Substitutions in an antibody Fv against a bacterial OB-fold protein

The target is an OB-fold nucleic acid binding domain-containing protein from unclassified Bdellovibrionales, possibly just one domain of it.

Target sequence: MKASKLNVVTGILSPISWNTNNEVVEYSVYTDKDEDILLKGKNLDSNFRFFKNQKVKVSGNFLSSSSDLRVFQASRIEKSDDTV

Starting Fv: VH: QVQLVQSGAEVKKPGSSVKVSCKASGGTSSTYRISWVRQAPGQGLEWMGWIYASVGITNYAQKFQGRVIITADESSNTAYMELNSLKSEDTAVYYCAKGIYERDGNISYLAGRQFAIWGQGTMVTVSS VL: DIVLTQTPLSLPVSLGDQASISCRSSQSLLDNNGFTRLHWYLQKPGQSPKLLIYKVSNRASGVPDRFSGSGSGTDFTLKISRVEAEDLGVYFCSQDLYFYLPTFGAGTKLELK

The site lies mostly on strands, with hydrophobic residues such as Ile12, Ile16 and Trp18 and an acidic stretch from Asp34 to Asp36. A loop adds Ser67, Asp68 and Leu69. Numbering is sequential along each chain, and residues marked VH or VL are the binder's, all others the target's.

All structures and outcomes here are predictions, with no measurements behind them. Each design is compared with the parent sequence, the best up to that point.

1. Problem: VH Tyr101 rests against Lys33 and Glu35, and VL Phe35 against Asp32. What does VH Y101N/VL F35K do? Solution: It gives a predicted gain, and both substitutions enter the parent sequence. VH Asn101 makes no lasting contact and VL Lys35 only grazes Asp32. Polar side chains may suit this charged surface better than rings, though neither substitution is tested alone.

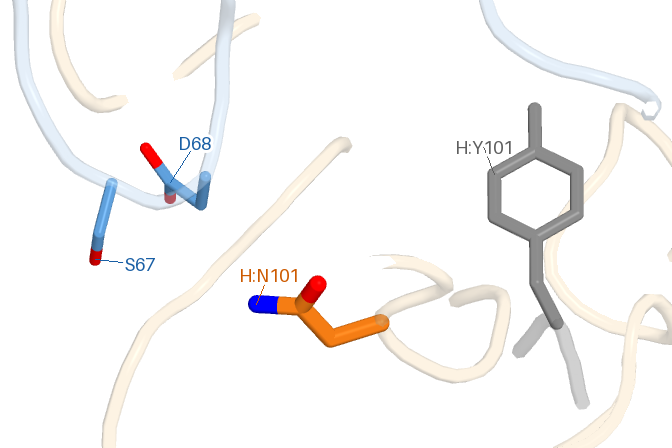
VH Y101N near Ser67 and Asp68, with the old binder overlaid on the new pose, the old side chain gray, the new orange and target residues blue. In every panel, a dashed line is a polar contact in that particular model; some don't hold up in repeat predictions, and the text doesn't count them.

2. Problem: VH Tyr32 hydrogen-bonds to the Asp36 backbone and touches Asp68, while VH Arg113 engages Ser14, Tyr30 and Asp36. How does VH Y32Q/R113S fare? Solution: The predicted effect is negative. Neither replacement keeps hold of the target, probably because both are too short to reach.

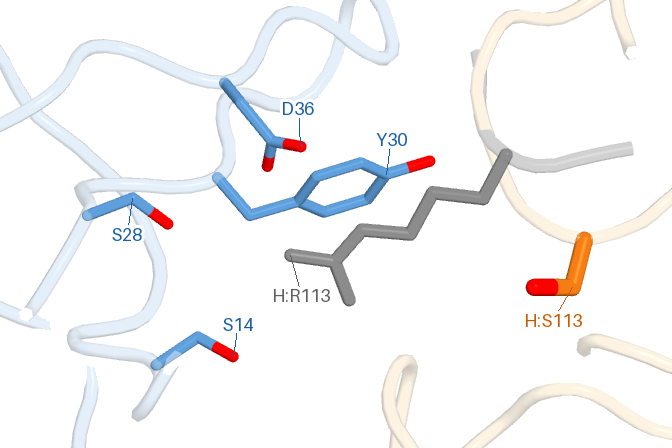
VH R113S with Ser14, Tyr30 and Asp36.

3. Problem: VL Asp31 lies against Ile12, and VH Tyr32 bonds to the Asp36 backbone. What comes of VH Y32F/VL D31L? Solution: A predicted loss. VL Leu31 meets Tyr30 instead, while VH Phe32 loses contact and VH Tyr52 drops its bond to Asp36. The missing hydroxyl is a plausible cause, but the leucine may contribute.

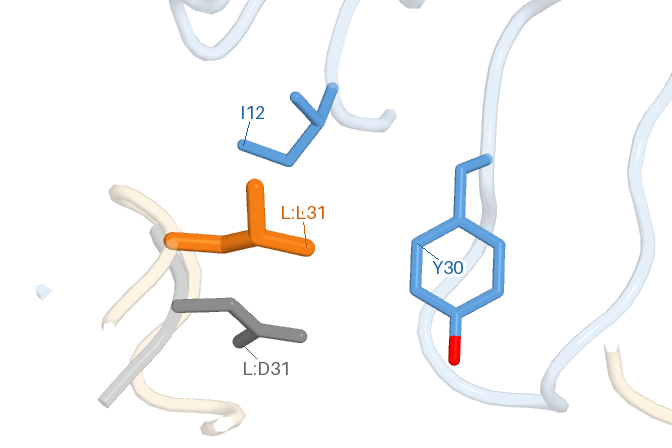
VL D31L with Ile12 and Tyr30.

4. Problem: The backbone of VH Thr58 bonds to Ser17, and VL Tyr100 leans on Pro15. What follows from VH T58N/VL Y100V? Solution: The prediction is essentially unchanged, and the parent sequence stays. Both contacts fade, as does the salt bridge from VH Arg33 to Asp36. A new bond from VH Arg103 to the Asp68 backbone may compensate.

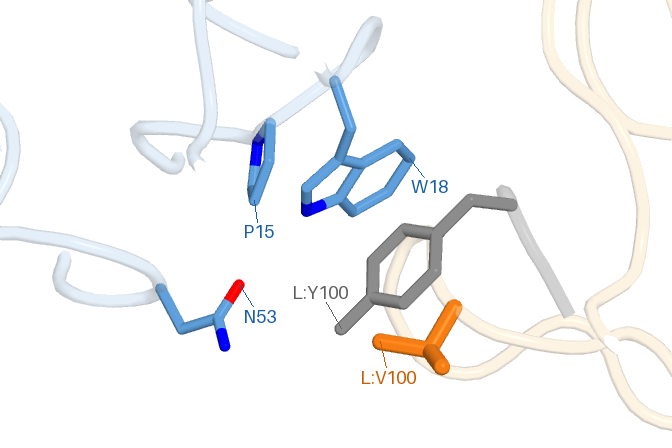
VL Y100V with Pro15 and Trp18.

5. Problem: VL Phe99 only brushes Pro15. How does VL F99S compare? Solution: The predicted effect is positive, and the substitution is kept. VL Ser99 hydrogen-bonds to the Pro15 backbone, while VH gains contacts with Leu38, Ser67 and Asp68. A small hydroxyl side chain seems to suit this exposed backbone better than an underused ring.

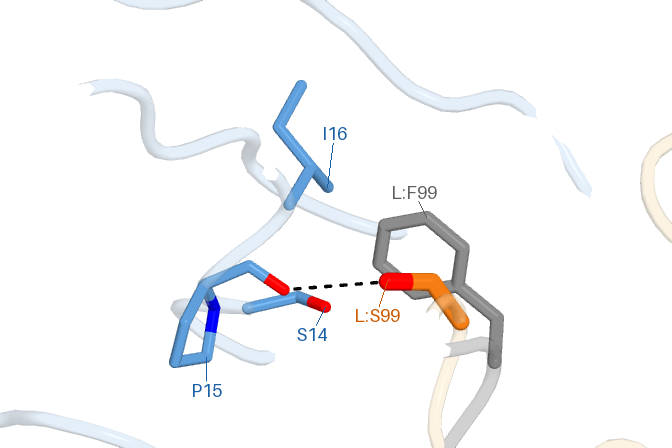
VL F99S with Ser14, Pro15 and Ile16.

6. Problem: VL Asn32 touches Ile12 and bonds to the Asn53 backbone. What does VL N32L do? Solution: The predicted effect is neutral, so it is not adopted. The leucine lies against Ile12, Gln54 and Lys55, and its backbone bonds to Lys55. These contacts apparently offset the lost bond to Asn53.

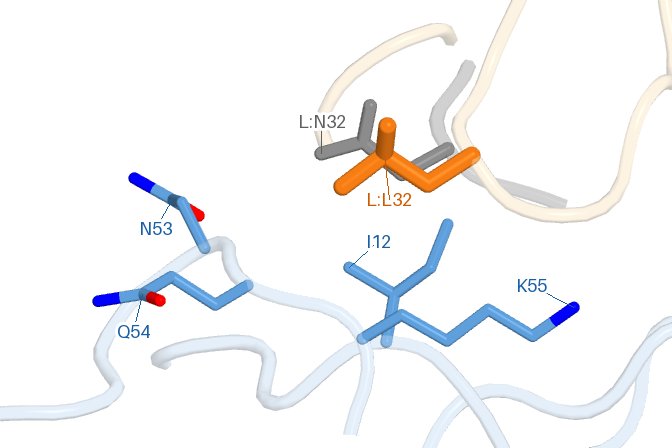
VL N32L with Ile12, Asn53, Gln54 and Lys55.

7. Problem: VH Glu102 has no regular partner on the target. What happens with VH E102R? Solution: The prediction stays about level, and the parent sequence stands. The arginine forms salt bridges with Glu35 and Asp68 but also approaches the positive Arg70, and VL Ser99 loses its bond to Pro15. Benefits and costs may cancel.

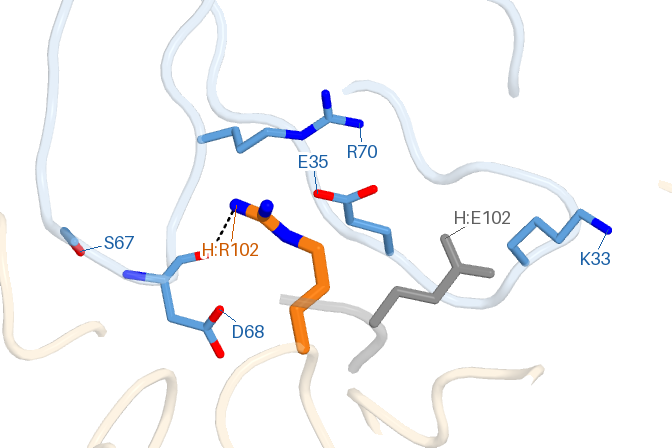
VH E102R with Glu35, Asp68 and Arg70.

8. Problem: VH Thr31 skims Asp68, and VL Asn32 contacts Ile12 and Asn53. What is the effect of VH T31S/VL N32L? Solution: There is no clear predicted change, and neither is kept. VH Ser31 stays marginal and the leucine repeats its earlier contacts, suggesting that both positions have some latitude.

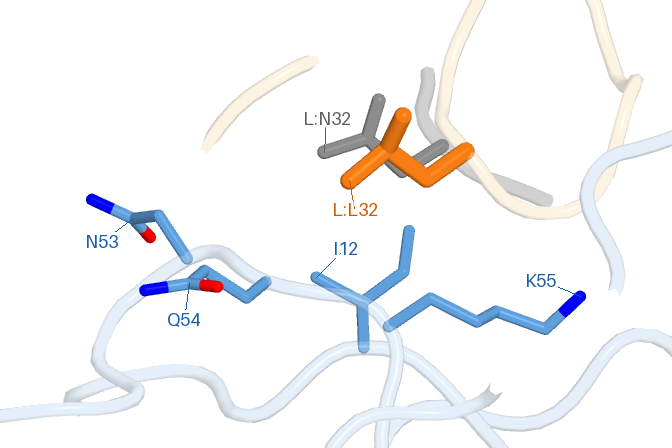
VL N32L with Ile12, Gln54 and Lys55.

9. Problem: VH Tyr52 bonds to Asp36 and touches Leu69, and VH Ser54 bonds to Ser67. How does VH Y52R/S54N fare? Solution: It brings a predicted loss. The Fv adopts another pose, with VH Arg52 at Ser14, Tyr30 and Asp36, and VH Asn54 at Ser14 and Asn53. The new contacts apparently cannot replace the original arrangement.

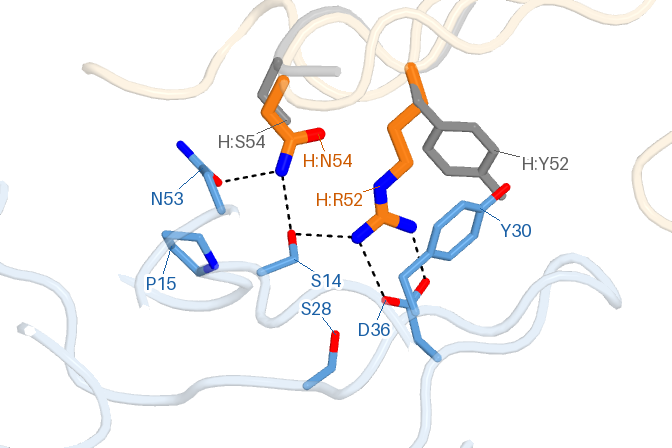
VH Y52R/S54N with Ser14, Tyr30, Asp36 and Asn53, the old binder overlaid on the new pose.

10. Problem: VH Tyr52 spans Asp36 and Leu69 in the parent sequence. What does VH Y52H do alone? Solution: The predicted effect is negative. Histidine keeps the Leu69 contact but not the bond to Asp36, and VH Tyr32 also lets go of the Asp36 backbone. Tyrosine's reach and hydroxyl probably hold this region in place.

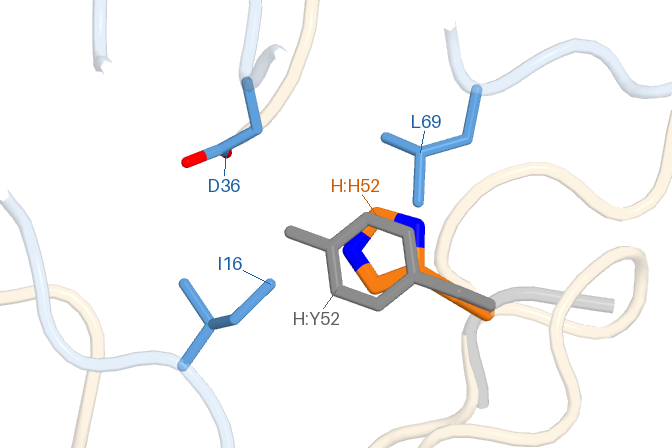
VH Y52H with Asp36 and Leu69.

11. Problem: VL Lys35 grazes Asp32, and VL Tyr100 now rests on Trp18. What comes of VL K35R/Y100S? Solution: The pair yields a predicted loss. Both replacements keep those contacts, although VL Asn33 loses a bond to the Thr31 backbone. The contacts do not show which substitution is responsible.

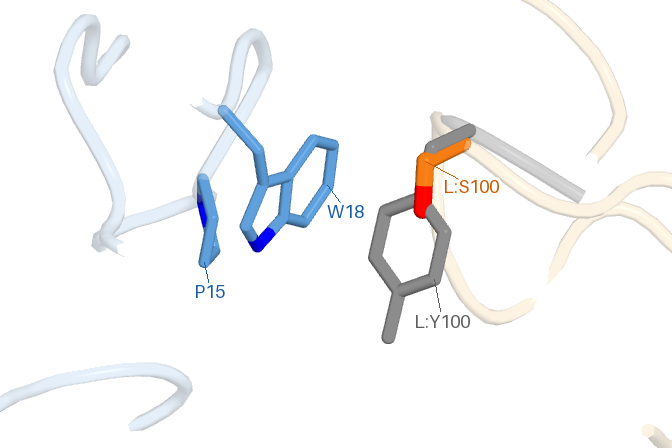
VL Y100S with Pro15 and Trp18.

12. Problem: VH Asn59 lightly touches Ile16 and Trp18, as VL Lys35 does Asp32. How does VH N59Y/VL K35M compare? Solution: The predicted effect is negligible, leaving the parent sequence in place. The tyrosine settles against Trp18 and the methionine against Asp32, while VH Ser54 loses its bond to Ser67. A positive charge at VL position 35 seems dispensable, at least in this pairing.

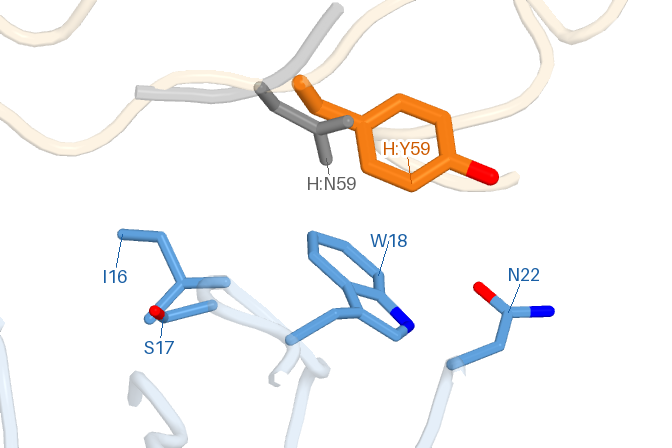
VH N59Y with Ile16, Ser17 and Trp18.

13. Problem: VH Gly112 just reaches Asp34, and VH Arg113 bonds to Ser14, touches Tyr30 and pairs with Asp36. What follows from VH G112E/R113H? Solution: A loss is predicted. Histidine touches Tyr30 and Asp36 without the hydrogen bond or salt bridge, and the glutamate grazes Asp34. Trading positive charge for negative probably suits this acidic stretch poorly.

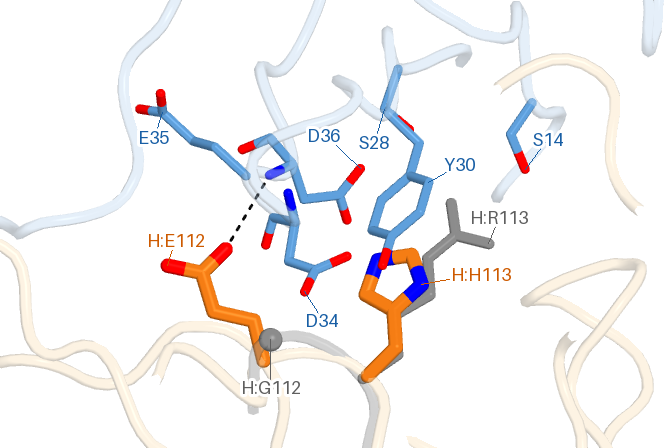
VH G112E/R113H with Ser14, Tyr30, Asp34 and Asp36.

14. Problem: VH Gly112 makes only glancing contact with Asp34. What does VH G112L do? Solution: Its predicted effect is negative. The leucine lies against Asp34 and Glu35, and VH Arg113 loses its bond to Ser14. As with glutamate, a side chain here may disturb a loop that relies on glycine's smallness or flexibility.

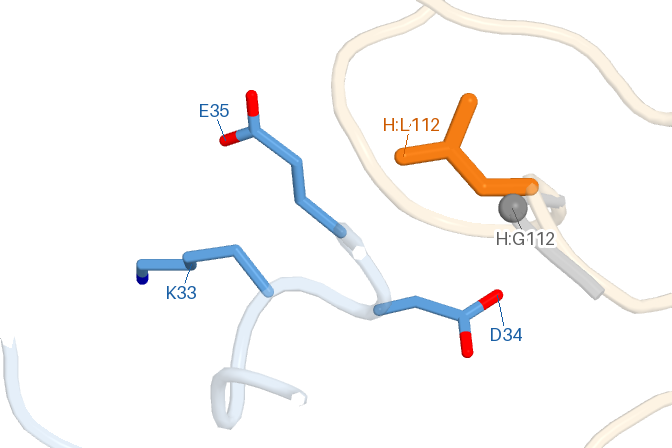
VH G112L with Lys33, Asp34 and Glu35.

15. Problem: VH Thr58 now only skims Ser17, and VL Val56 has no lasting target contact. What happens with VH T58K/VL V56A? Solution: The result is a predicted gain, and both are carried forward. The backbone of VH Lys58 bonds to Ser17, while VL Ala56 stays off the target. Any residue could offer that backbone bond, so the benefit may be indirect and cannot be assigned to either substitution.

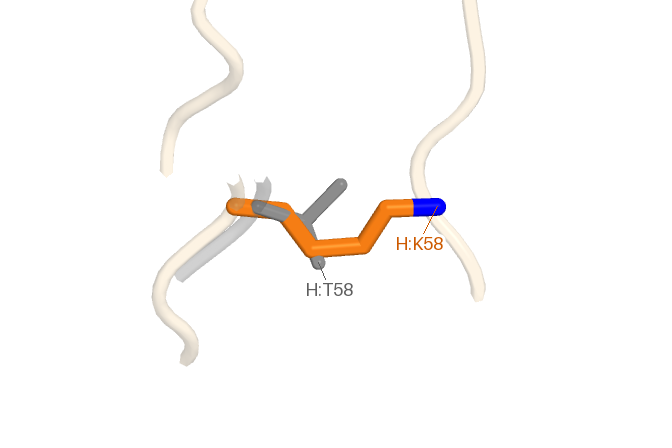
VH T58K, with no target residue near enough to be drawn.

16. Problem: VL Arg37 bonds to and lies against Tyr30 and forms a salt bridge with Asp34, while VL Leu101 has no regular partner. How does VL R37H/L101R fare? Solution: The predicted loss is large. VL His37 retains only the packing with Tyr30, and VL Arg101 reaches Trp18 and Asn22. Losing the polar links to Tyr30 and Asp34 is a likely cause, though the added arginine may also unsettle the fit.

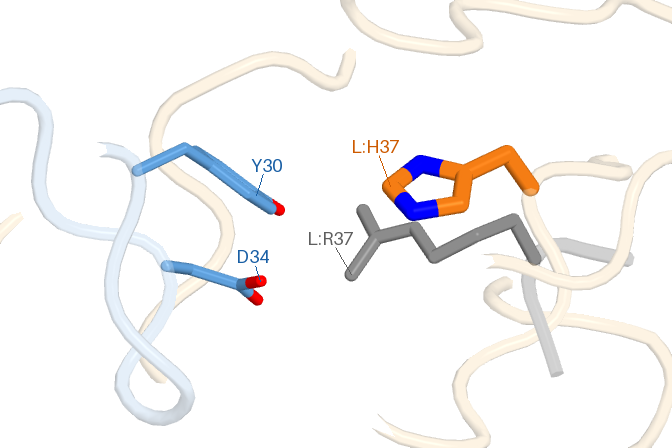
VL R37H with Tyr30 and Asp34.

Design 15 is the best overall, carrying VH T58K/Y101N and VL F35K/V56A/F99S. It shows a large predicted gain over the start, with a confidently modelled interface.

Final Fv: VH: QVQLVQSGAEVKKPGSSVKVSCKASGGTSSTYRISWVRQAPGQGLEWMGWIYASVGIKNYAQKFQGRVIITADESSNTAYMELNSLKSEDTAVYYCAKGINERDGNISYLAGRQFAIWGQGTMVTVSS VL: DIVLTQTPLSLPVSLGDQASISCRSSQSLLDNNGKTRLHWYLQKPGQSPKLLIYKASNRASGVPDRFSGSGSGTDFTLKISRVEAEDLGVYFCSQDLYSYLPTFGAGTKLELK

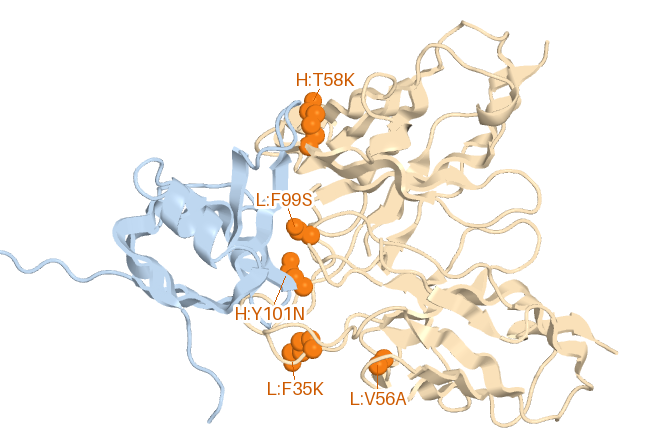
The final complex, with the target pale blue, the binder pale orange and side chains that differ from the start as orange spheres.

The predictions favor long polar side chains around Tyr30 and the acidic stretch: VL Arg37 and VL Lys55 at Asp34, VH Arg113 at Ser14 and Tyr30, and VH Tyr32 and VH Tyr52 at Asp36. Of these, only VH Tyr52 is tested alone. They also favor a small hydrogen-bonding residue at VL position 99 for the Pro15 backbone. Hydrophobic cover, largely untested, comes from VH Trp50, VH Val55 and VH Ile57 over Ile16, Leu38 and Leu69. The predictions argue against shortening the anchoring arginines and tyrosines or enlarging VH Gly112, and extra contacts at VH positions 59 and 102 bring no clear advantage.